Tuning a minibinder against an OsmC family peroxiredoxin

The surface covered by this binder consisted of the exposed edge of a beta strand, the helix lying beside it and a small hydrophobic patch at one end. It belonged to an OsmC family peroxiredoxin from the TACK group of archaea. All structures and effects described here were computed with a structural model, so they are plausible predictions that no experiment has checked.

Target sequence: MEGCHVQKVPLKVVARLDEKGAIASAGPFELRSSLPKALGGLGGVELPAHPHLFLAGIANCCADILIYVAKRKGIAIDRRAVTATMEAELDVGALVEGRVPITLENMKITIEVKGVDPRTAEELAREAAEYCPLTITVLKPCKIEIKASTA

Starting binder: QDLYVDDEANRRRARRARAEGRDRVPFIVVIGDGDRTTVIIAFVPASVELARASDDELLDLARRIARRAQ

Predicted complex (target, then binder):
């Protein structure tokens, strides 16, 4: 019996804490963030807040994917003509007061494109958002296995 | 500055997202300003039920989204 060929790439990030916040190792790269200032951290002061890293992944992906989608359609777009802005709201007061769980709310992505007509810009932006796996992961329920261990 | 909203396309996307079990639905608003086009994709909770919204309700939502983007 011939089996299916599967090419899934595993992704792993290991986070550790230091005196300023969190250090996440993504292969050979480091990403740093901290709790918001209201929670005693340096997020928004000396480091990104943890949600900034979450939003940045989506914004970066949508912008790059838009160029990829345009290329597949034979539409030439200067990479510098695209800006993606990801926004959300977080009730930091609720976190400070322990009124949890809460989630990021009012999420939206705004994509500005120069040099194409509005219909083309809308088509590219829509397809980029749907092509990006990060966007789709946010849009649907997902299951996270949580395991705890002790030394 | 021109505001563009395709009501039926947004309803159609909402129906598709619900059929796929998504908790959030994309709602798309387009703003034209010269050679620059701004496409806003707001991820609206499924509880808002965009697929059953009237044209006036969709227009009101689009205007609120566009104001906050300015």
């Amino acid at each position: 019996m011939e089996g299916c060929h599967v090419q899934k790439v595993p992704l792993k990030v290991v986070a550790r804490l230091d005196e300023k916040g969190a250090i996440a190792s993504a292969g050979p790269f480091e990403l740093r963030s901290s709790l918001p200032k209201a929670l005693g951290g340096l997020g928004g002061v000396e480091l990104p807040a943890h949600p900034h890293l979450f939003l940045a992944g989506i914004a970066n992906c949508c912008a790059d994917i838009l160029i990829y989608v345009a290329k597949r359609k034979g539409i030439a777009i200067d990479r510098r003509a695209v800006t993606a802005t990801m926004e959300a709201e977080l009730d930091v007061g609720a976190l400070v007061e322990g009124r949890v769980p809460i989630t990021l709310e009012n999420m939206k992505i705004t994509i500005e494109v120069k040099g194409v007509d509005p219909r083309t810009a809308e088509e590219l932006a829509r397809e980029a958002a749907e092509y990006c796996p990060l966007t789709i992961t946010v849009l649907k329920p997902c299951k996270i296995e949580i395991k705890a261990s002790t030394a | 500055q021109d505001l563009y909203v395709d009501d039926e396309a947004n309803r159609r996307r909402a129906r598709r997202a619900r059929a796929e079990g998504r908790d959030r639905v994309p709602f798309i608003v387009v703003i034209g300003d010269g050679d620059r086009t701004t496409v806003i994709i707001a991820f609206v909770p499924a509880s808002v039920e965009l697929a059953r919204a009237s044209d006036d309700e969709l227009l009101d939502l689009a205007r609120r989204i566009a104001r906050r983007a300015q």

The binder had 70 residues, and every residue named here with a higher number belongs to the target. At the start, the binder's third strand paired with the target's edge, with Thr37, Val39, Ile41 and Phe43 making backbone hydrogen bonds to Val113, Ile111, Ile109 and Met107, respectively. Its second strand and first helix faced the target helix bearing Glu122 and Arg126. Each mutant was made from the best design so far and compared with it.

The first mutant was p.Arg13Asp/p.Arg36Tyr/p.Ile40Thr. Arg13, in the first helix, sat near the target's similarly charged Arg126, while Arg36 and Ile40, in the third strand, rested against Lys114 and Thr110. Predicted binding was stronger, and all three mutations were kept. Asp13 formed a salt bridge with Arg126, Tyr36 lay across Glu112 and Lys114, and Thr40 touched Lys108 and hydrogen-bonded to Thr110. The binder's Tyr4 also settled onto the target helix. Turning repulsion into attraction probably helped, but the three contributions could not be separated.

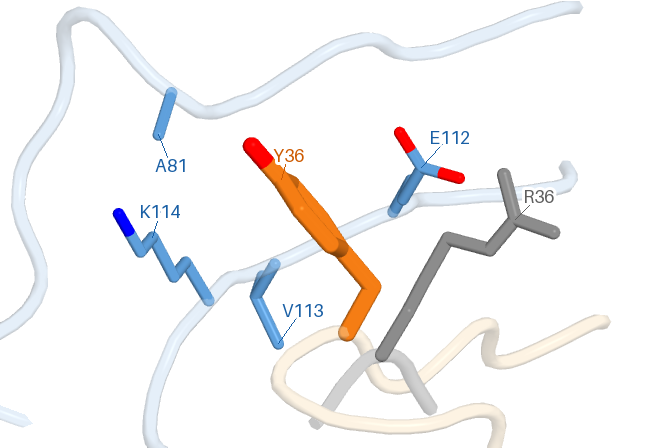
The p.Arg36Tyr site, with the old side chain in gray, the new one in orange, and target residues including Glu112 and Lys114 in blue. In every panel, a dashed line is a polar contact in that particular model; the text follows the consensus of the predictions, so the two can differ.

In p.Ala42Leu, the change fell on a third-strand alanine that only grazed Met107 and Lys108. It was expected to reduce affinity greatly and was discarded. The leucine pressed against Lys108, and a hydrogen bond between that lysine and the backbone of the binder's Ile65 disappeared. The extra bulk may have displaced the lysine.

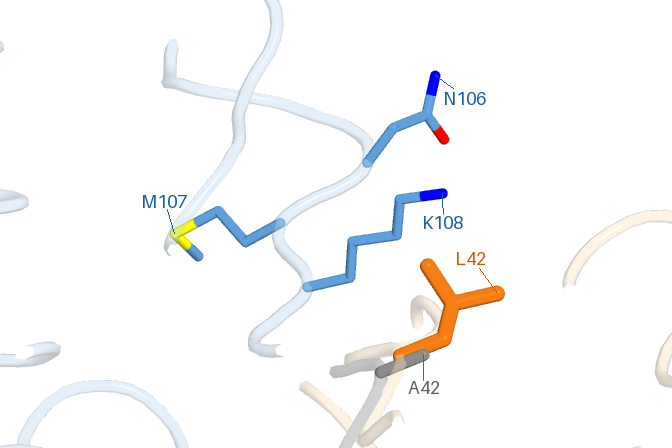
The p.Ala42Leu mutation beside target Asn106, Met107 and Lys108.

The mutant p.Arg22Val/p.Ile28Asp altered two regions. Arg22, in a loop, formed a salt bridge with Glu130 and leaned on Leu139 and Lys140, while Ile28, in the second strand, covered Glu122, Ala125 and Arg126. Predicted binding was far weaker, and the binder could not be placed reliably. Either losing the salt bridge or putting a charge at a packed position could have been responsible.

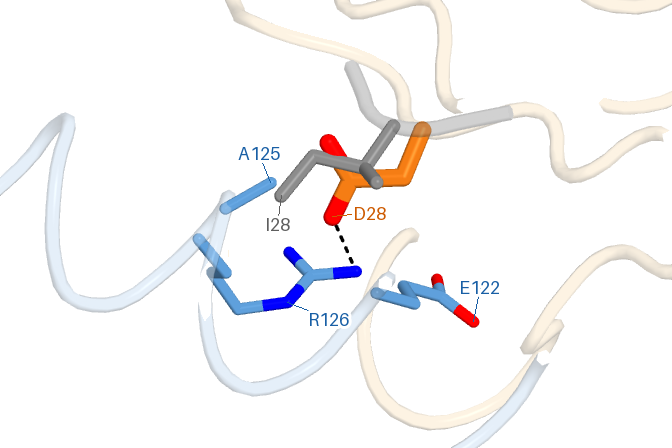
The p.Ile28Asp mutation with target Glu122, Ala125 and Arg126.

Next, p.Asp13Asn replaced the aspartate paired with Arg126 by its neutral counterpart. Predicted binding weakened, so Asp13 stayed. Asparagine made no salt bridge and hardly reached the arginine. Because the two side chains are so similar in shape, the comparison suggested that the negative charge itself mattered.

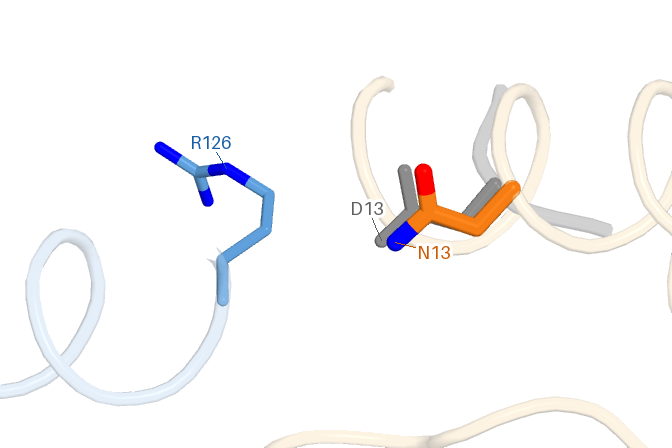
The p.Asp13Asn mutation opposite target Arg126.

Three strand positions changed in p.Arg24Phe/p.Val30Phe/p.Val39Leu. Arg24 had a salt bridge to Glu105 and hydrogen bonds to the backbones of Leu104 and Leu139. Val30 touched Pro118 and Glu122, and Val39 paired with Ile111 while contacting Ala121 and Ala125. The combination was expected to reduce affinity sharply, and no dependable bound arrangement emerged. Larger side chains may have crowded the target helix, although losing the arginine was another possible cause.

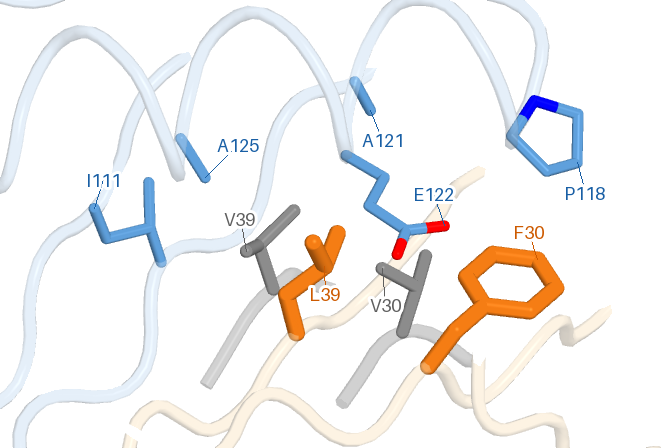
The p.Val39Leu and p.Val30Phe mutations among target Ile111, Pro118, Ala121, Glu122 and Ala125.

The mutant p.Asp23Tyr/p.Tyr36His changed a loop aspartate that touched Pro141 and shared a backbone hydrogen bond with Leu139, along with the tyrosine over Glu112 and Lys114. Predicted binding was about the same, and neither mutation was adopted. Tyr23 preserved the aspartate's contacts. His36 made little contact, but the binder's Gly34 gained backbone bonds to Gly115 and Val116, perhaps offsetting losses nearby.

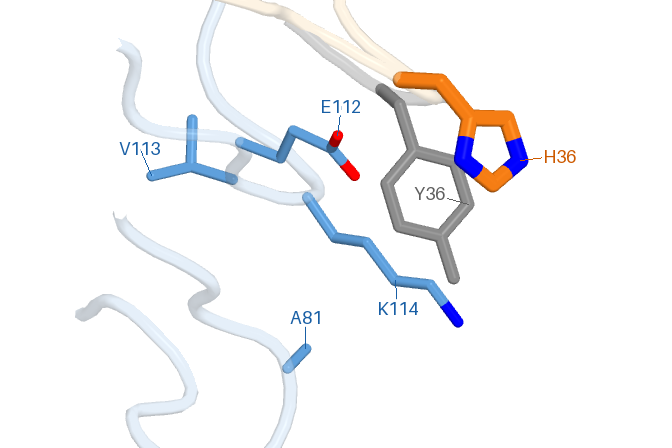
The p.Tyr36His mutation near target Glu112, Val113 and Lys114.

With p.Thr38Ser, a methyl group was removed from a third-strand residue that only brushed Thr110, Ile111 and Glu112. This was expected to enhance affinity, and the mutant became the best design so far. Serine made just as little contact, so its own interactions did not explain the gain. A subtle adjustment of the sheet was possible, since Val39 now packed against Ile111, and Arg24 reached Met107 and the Val138 backbone while giving up Glu105.

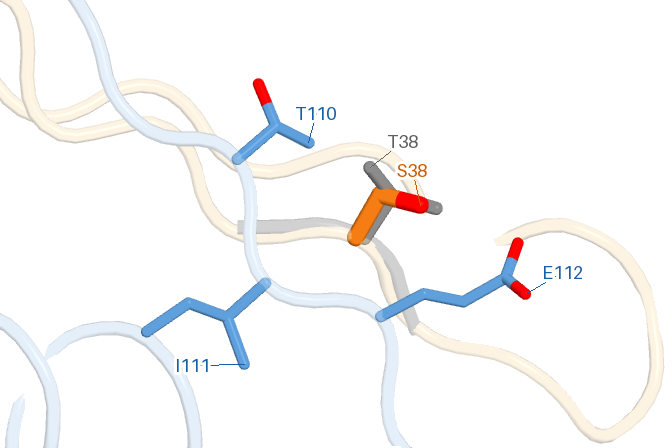
The p.Thr38Ser mutation alongside target Thr110, Ile111 and Glu112.

In p.Ile28Asp/p.Tyr36Leu, the residues replaced were the isoleucine against Glu122, Ala125 and Arg126 and the tyrosine against Glu112 and Lys114. Much weaker binding was predicted. Leu36 retained the tyrosine's partners. Asp28 gained a salt bridge to Arg126 but lay close to the negative Glu122, and the binder's Asn10 and Asp13 both lost contacts with Arg126. Asp28 was the likelier culprit, having appeared in two poor mutants, though never alone.

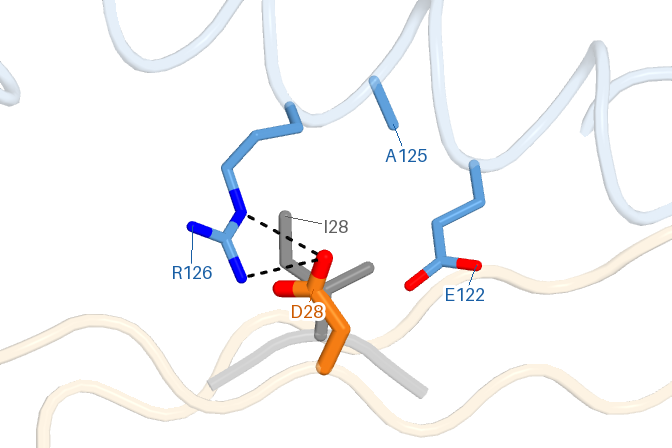
The p.Ile28Asp site facing target Glu122, Ala125 and Arg126.

The mutation p.Asp35Ile affected a loop residue that touched Lys114 and bonded through its backbone to Gly115. Expected affinity was essentially unchanged, and Asp35 was retained. Isoleucine lost the Lys114 contact but kept the backbone bond, which plausibly needed no particular side chain.

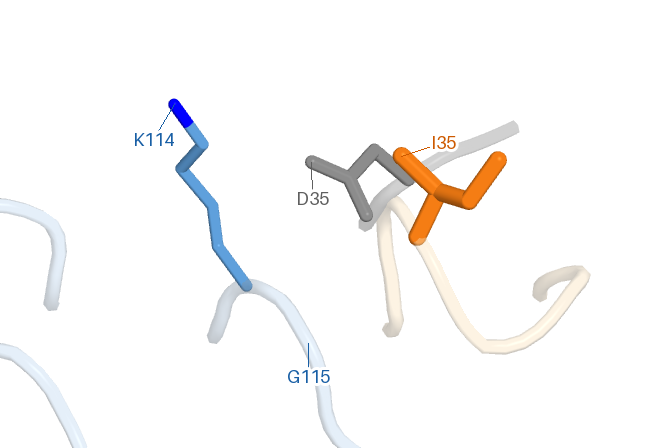
The p.Asp35Ile mutation next to target Lys114 and Gly115.

In the first helix, p.Ala14Val enlarged a residue with no consistent target contact. Predicted binding was weaker. Valine did not engage the target either, leaving no direct explanation at the interface. Beta-branched residues suit helices less well than alanine does, so the cost may have arisen within the binder.

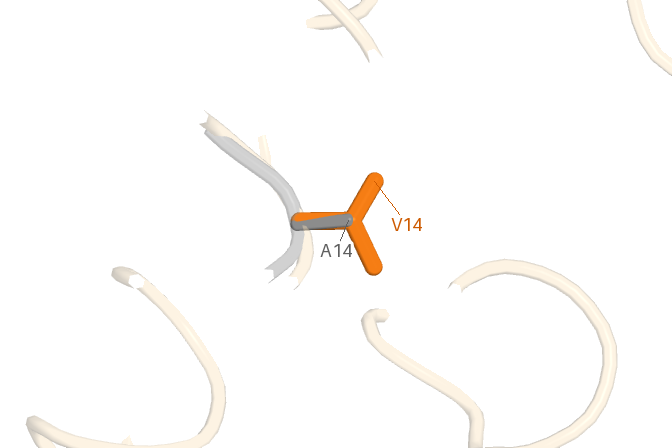
The p.Ala14Val site, with no target residue near enough to show.

The mutant p.Pro26Val/p.Arg68Asp replaced a second-strand proline resting on Leu139 and a second-helix arginine with no lasting target contact. Together the mutations were expected to enhance affinity, and both were carried forward. Val26 still touched Leu139, while Asp68 lay at the fringe of Glu87 and Lys108. Valine generally fits a strand better than proline, and an acid may have been more comfortable near Lys108, but neither idea was tested separately.

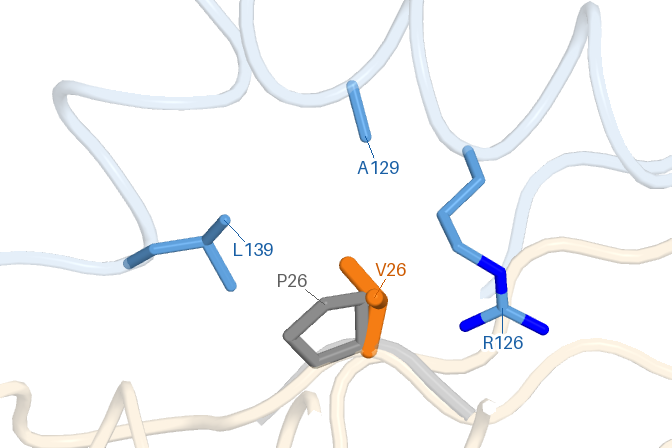
The p.Pro26Val mutation with target Arg126, Ala129 and Leu139.

Then p.Arg22Leu exchanged the loop arginine that paired with Glu130 and lay against Leu139 and Lys140. Predicted binding became far weaker. Of those partners, leucine kept only Lys140, and the neighboring Asp23 and Arg24 lost contacts too. Arginine's charge and reach seemed to hold this whole loop against the target, consistent with the earlier mutant containing Val22.

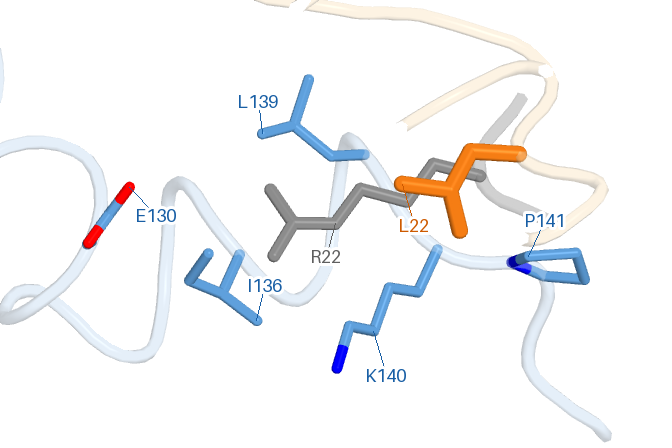
The p.Arg22Leu mutation near target Glu130, Leu139 and Lys140.

The mutation p.Asp35Leu returned to the aspartate beside Lys114 and Gly115. No appreciable change in affinity was predicted, and it was not kept. Like isoleucine, leucine gave up Lys114 and preserved the backbone bond to Gly115, again suggesting that the backbone did the useful work here.

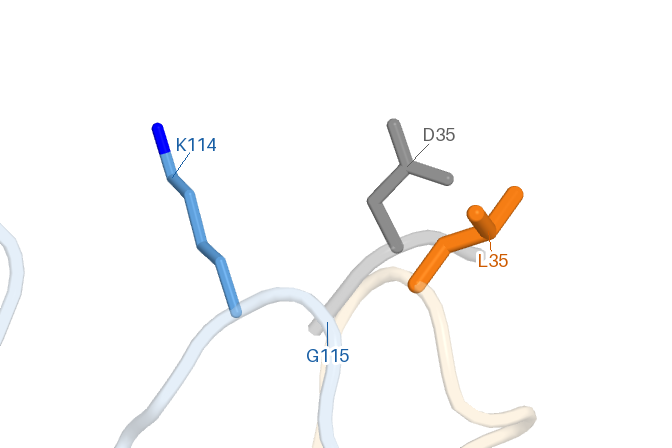
The p.Asp35Leu mutation beside target Lys114 and Gly115.

With p.Ile31Val, a second-strand residue that had no regular target partner became one carbon smaller. A large reduction in affinity was expected. Val31 touched Pro118, but the distant Asp13, Asp23 and Arg24 lost packing against Arg126, Pro141 and Met107, respectively. Isoleucine may have supported the binder's fold, although the contacts left the size of the effect unexplained.

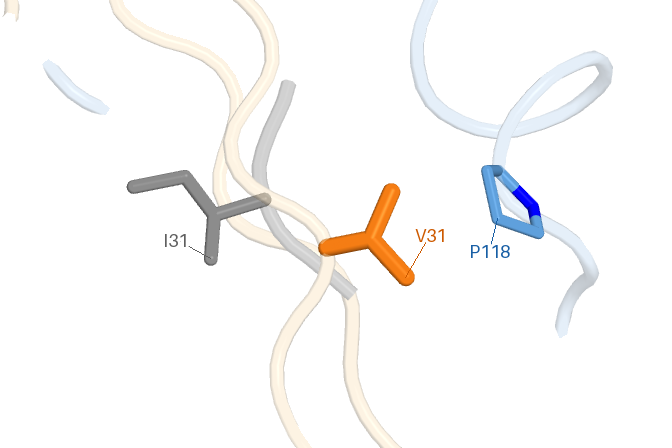
The p.Ile31Val mutation with target Pro118.

The mutation p.Gly21Met added a side chain in the loop after the first helix, where glycine had only skimmed Pro141. Predicted binding was much weaker, with no trustworthy placement on the target. Glycine can adopt backbone angles that other residues resist, and the turn leading into Arg22 may have required them.

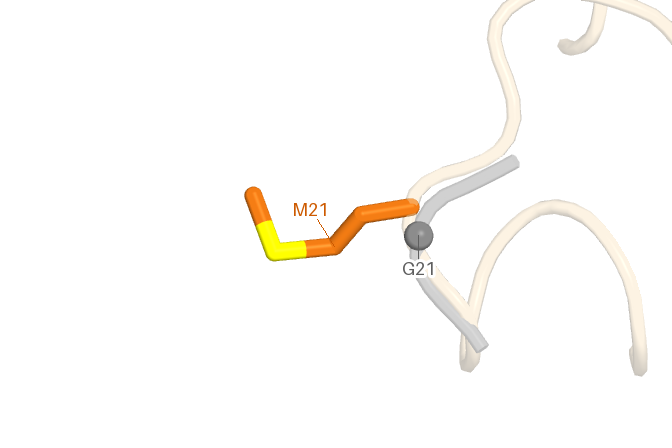
The p.Gly21Met site, with no target residue within drawing range.

In p.Glu20Asp/p.Asp23Phe/p.Asp35Gln, three acidic residues changed. Glu20, at the end of the first helix, lightly touched Lys140, while Asp23 contacted Leu139 and Pro141, and Asp35 contacted Lys114 and Gly115. This set was expected to reduce affinity severely and gave no reliable complex. Positions 23 and 35 had tolerated other substitutions, which cast some suspicion on Asp20, a poorer helix former than glutamate, but the cause remained unresolved.

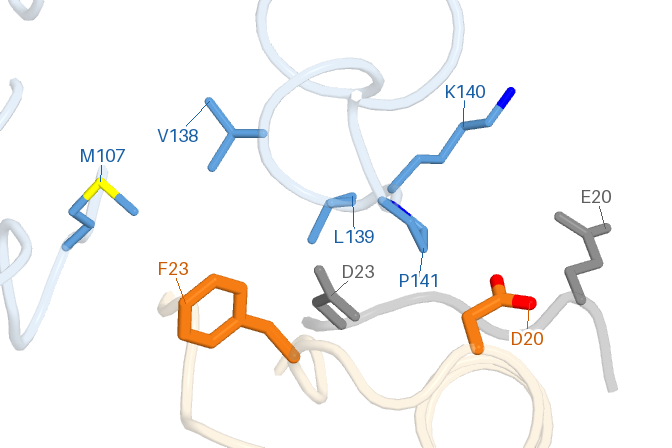
The p.Asp23Phe and p.Glu20Asp mutations near target Leu139, Lys140 and Pro141.

The mutation p.Arg24His replaced a second-strand arginine that lay across Met107 and Leu139 and hydrogen-bonded to the backbones of Val138 and Leu139. Weaker binding was predicted, so arginine stayed. Histidine made only glancing contact with Leu139, probably because it was too short to span the patch.

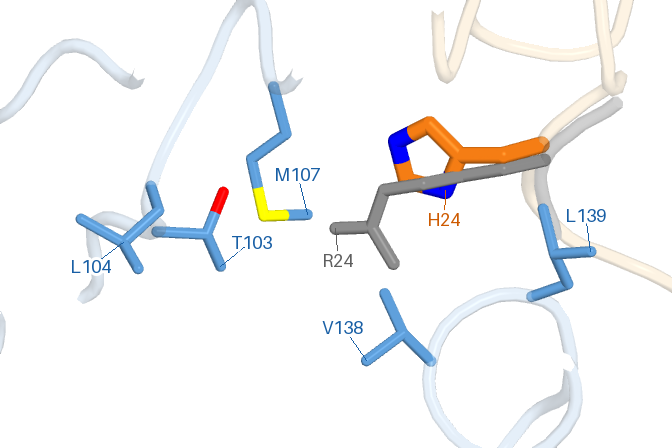
The p.Arg24His mutation among target Met107, Val138 and Leu139.

The mutant p.Asn10Glu/p.Asp13Asn moved a negative charge about one turn along the first helix, where Asn10 hydrogen-bonded to Arg126 and Asp13 formed a salt bridge with it. Predicted binding was far weaker, and the binder's position became uncertain. Asn13 alone had already been unfavorable. Glu10 did not rescue it and may have added to the cost by disturbing the hydrogen bond.

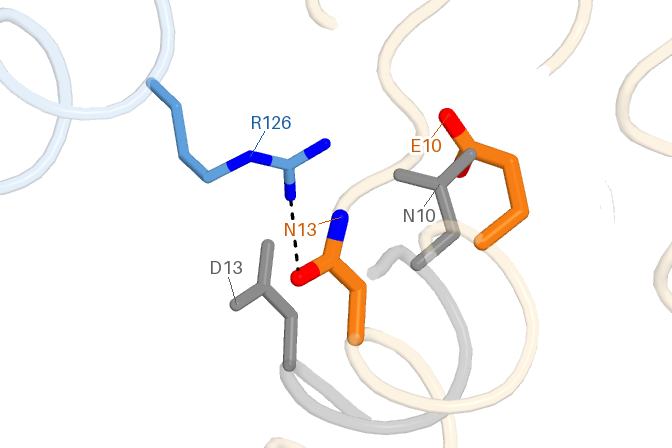
The p.Asp13Asn and p.Asn10Glu mutations around target Arg126.

The best design overall was p.Arg13Asp/p.Pro26Val/p.Arg36Tyr/p.Thr38Ser/p.Ile40Thr/p.Arg68Asp, whose predicted binding was far stronger than that of the starting binder.

Final sequence: QDLYVDDEANRRDARRARAEGRDRVVFIVVIGDGDYTSVTIAFVPASVELARASDDELLDLARRIARDAQ

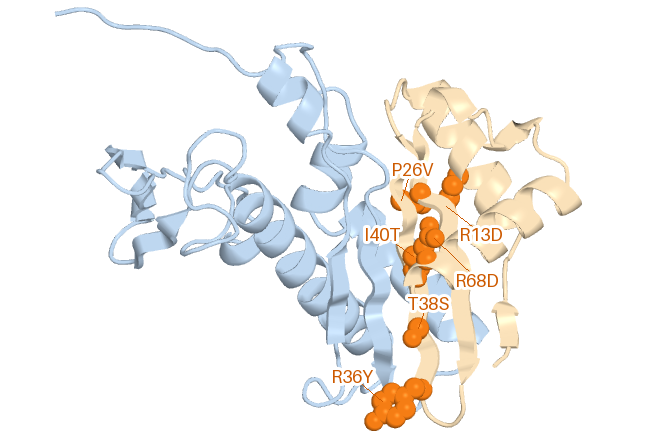
The whole final complex, with the target in pale blue, the binder in pale orange and the side chains that differ from the start as orange spheres.

The predictions favored a binder that extended the target's sheet through the backbones of Thr37, Val39, Ile41 and Phe43. Modest hydrophobic side chains at binder positions 28, 30 and 39 covered the target helix, and Phe43 occupied the patch around Met107. Serine was preferred to threonine at 38, and alanine to leucine at 42. Tyr36, Thr40, Val26 and Asp68 were favored only as parts of combinations.

Around that core, the predictions favored precisely placed polar groups: an acid at 13, with Asn10 nearby, for the target's Arg126, an arginine at 22 for Glu130, and another at 24 to reach across Met107 and Leu139. Position 35 was tolerant but offered no gain. Combinations that put an acid at 28 or extra bulk at 30 and 39 were best avoided, as were the substitutions tried at Ala14, Gly21 and Ile31, residues that scarcely met the target but may have maintained the shape that fitted it.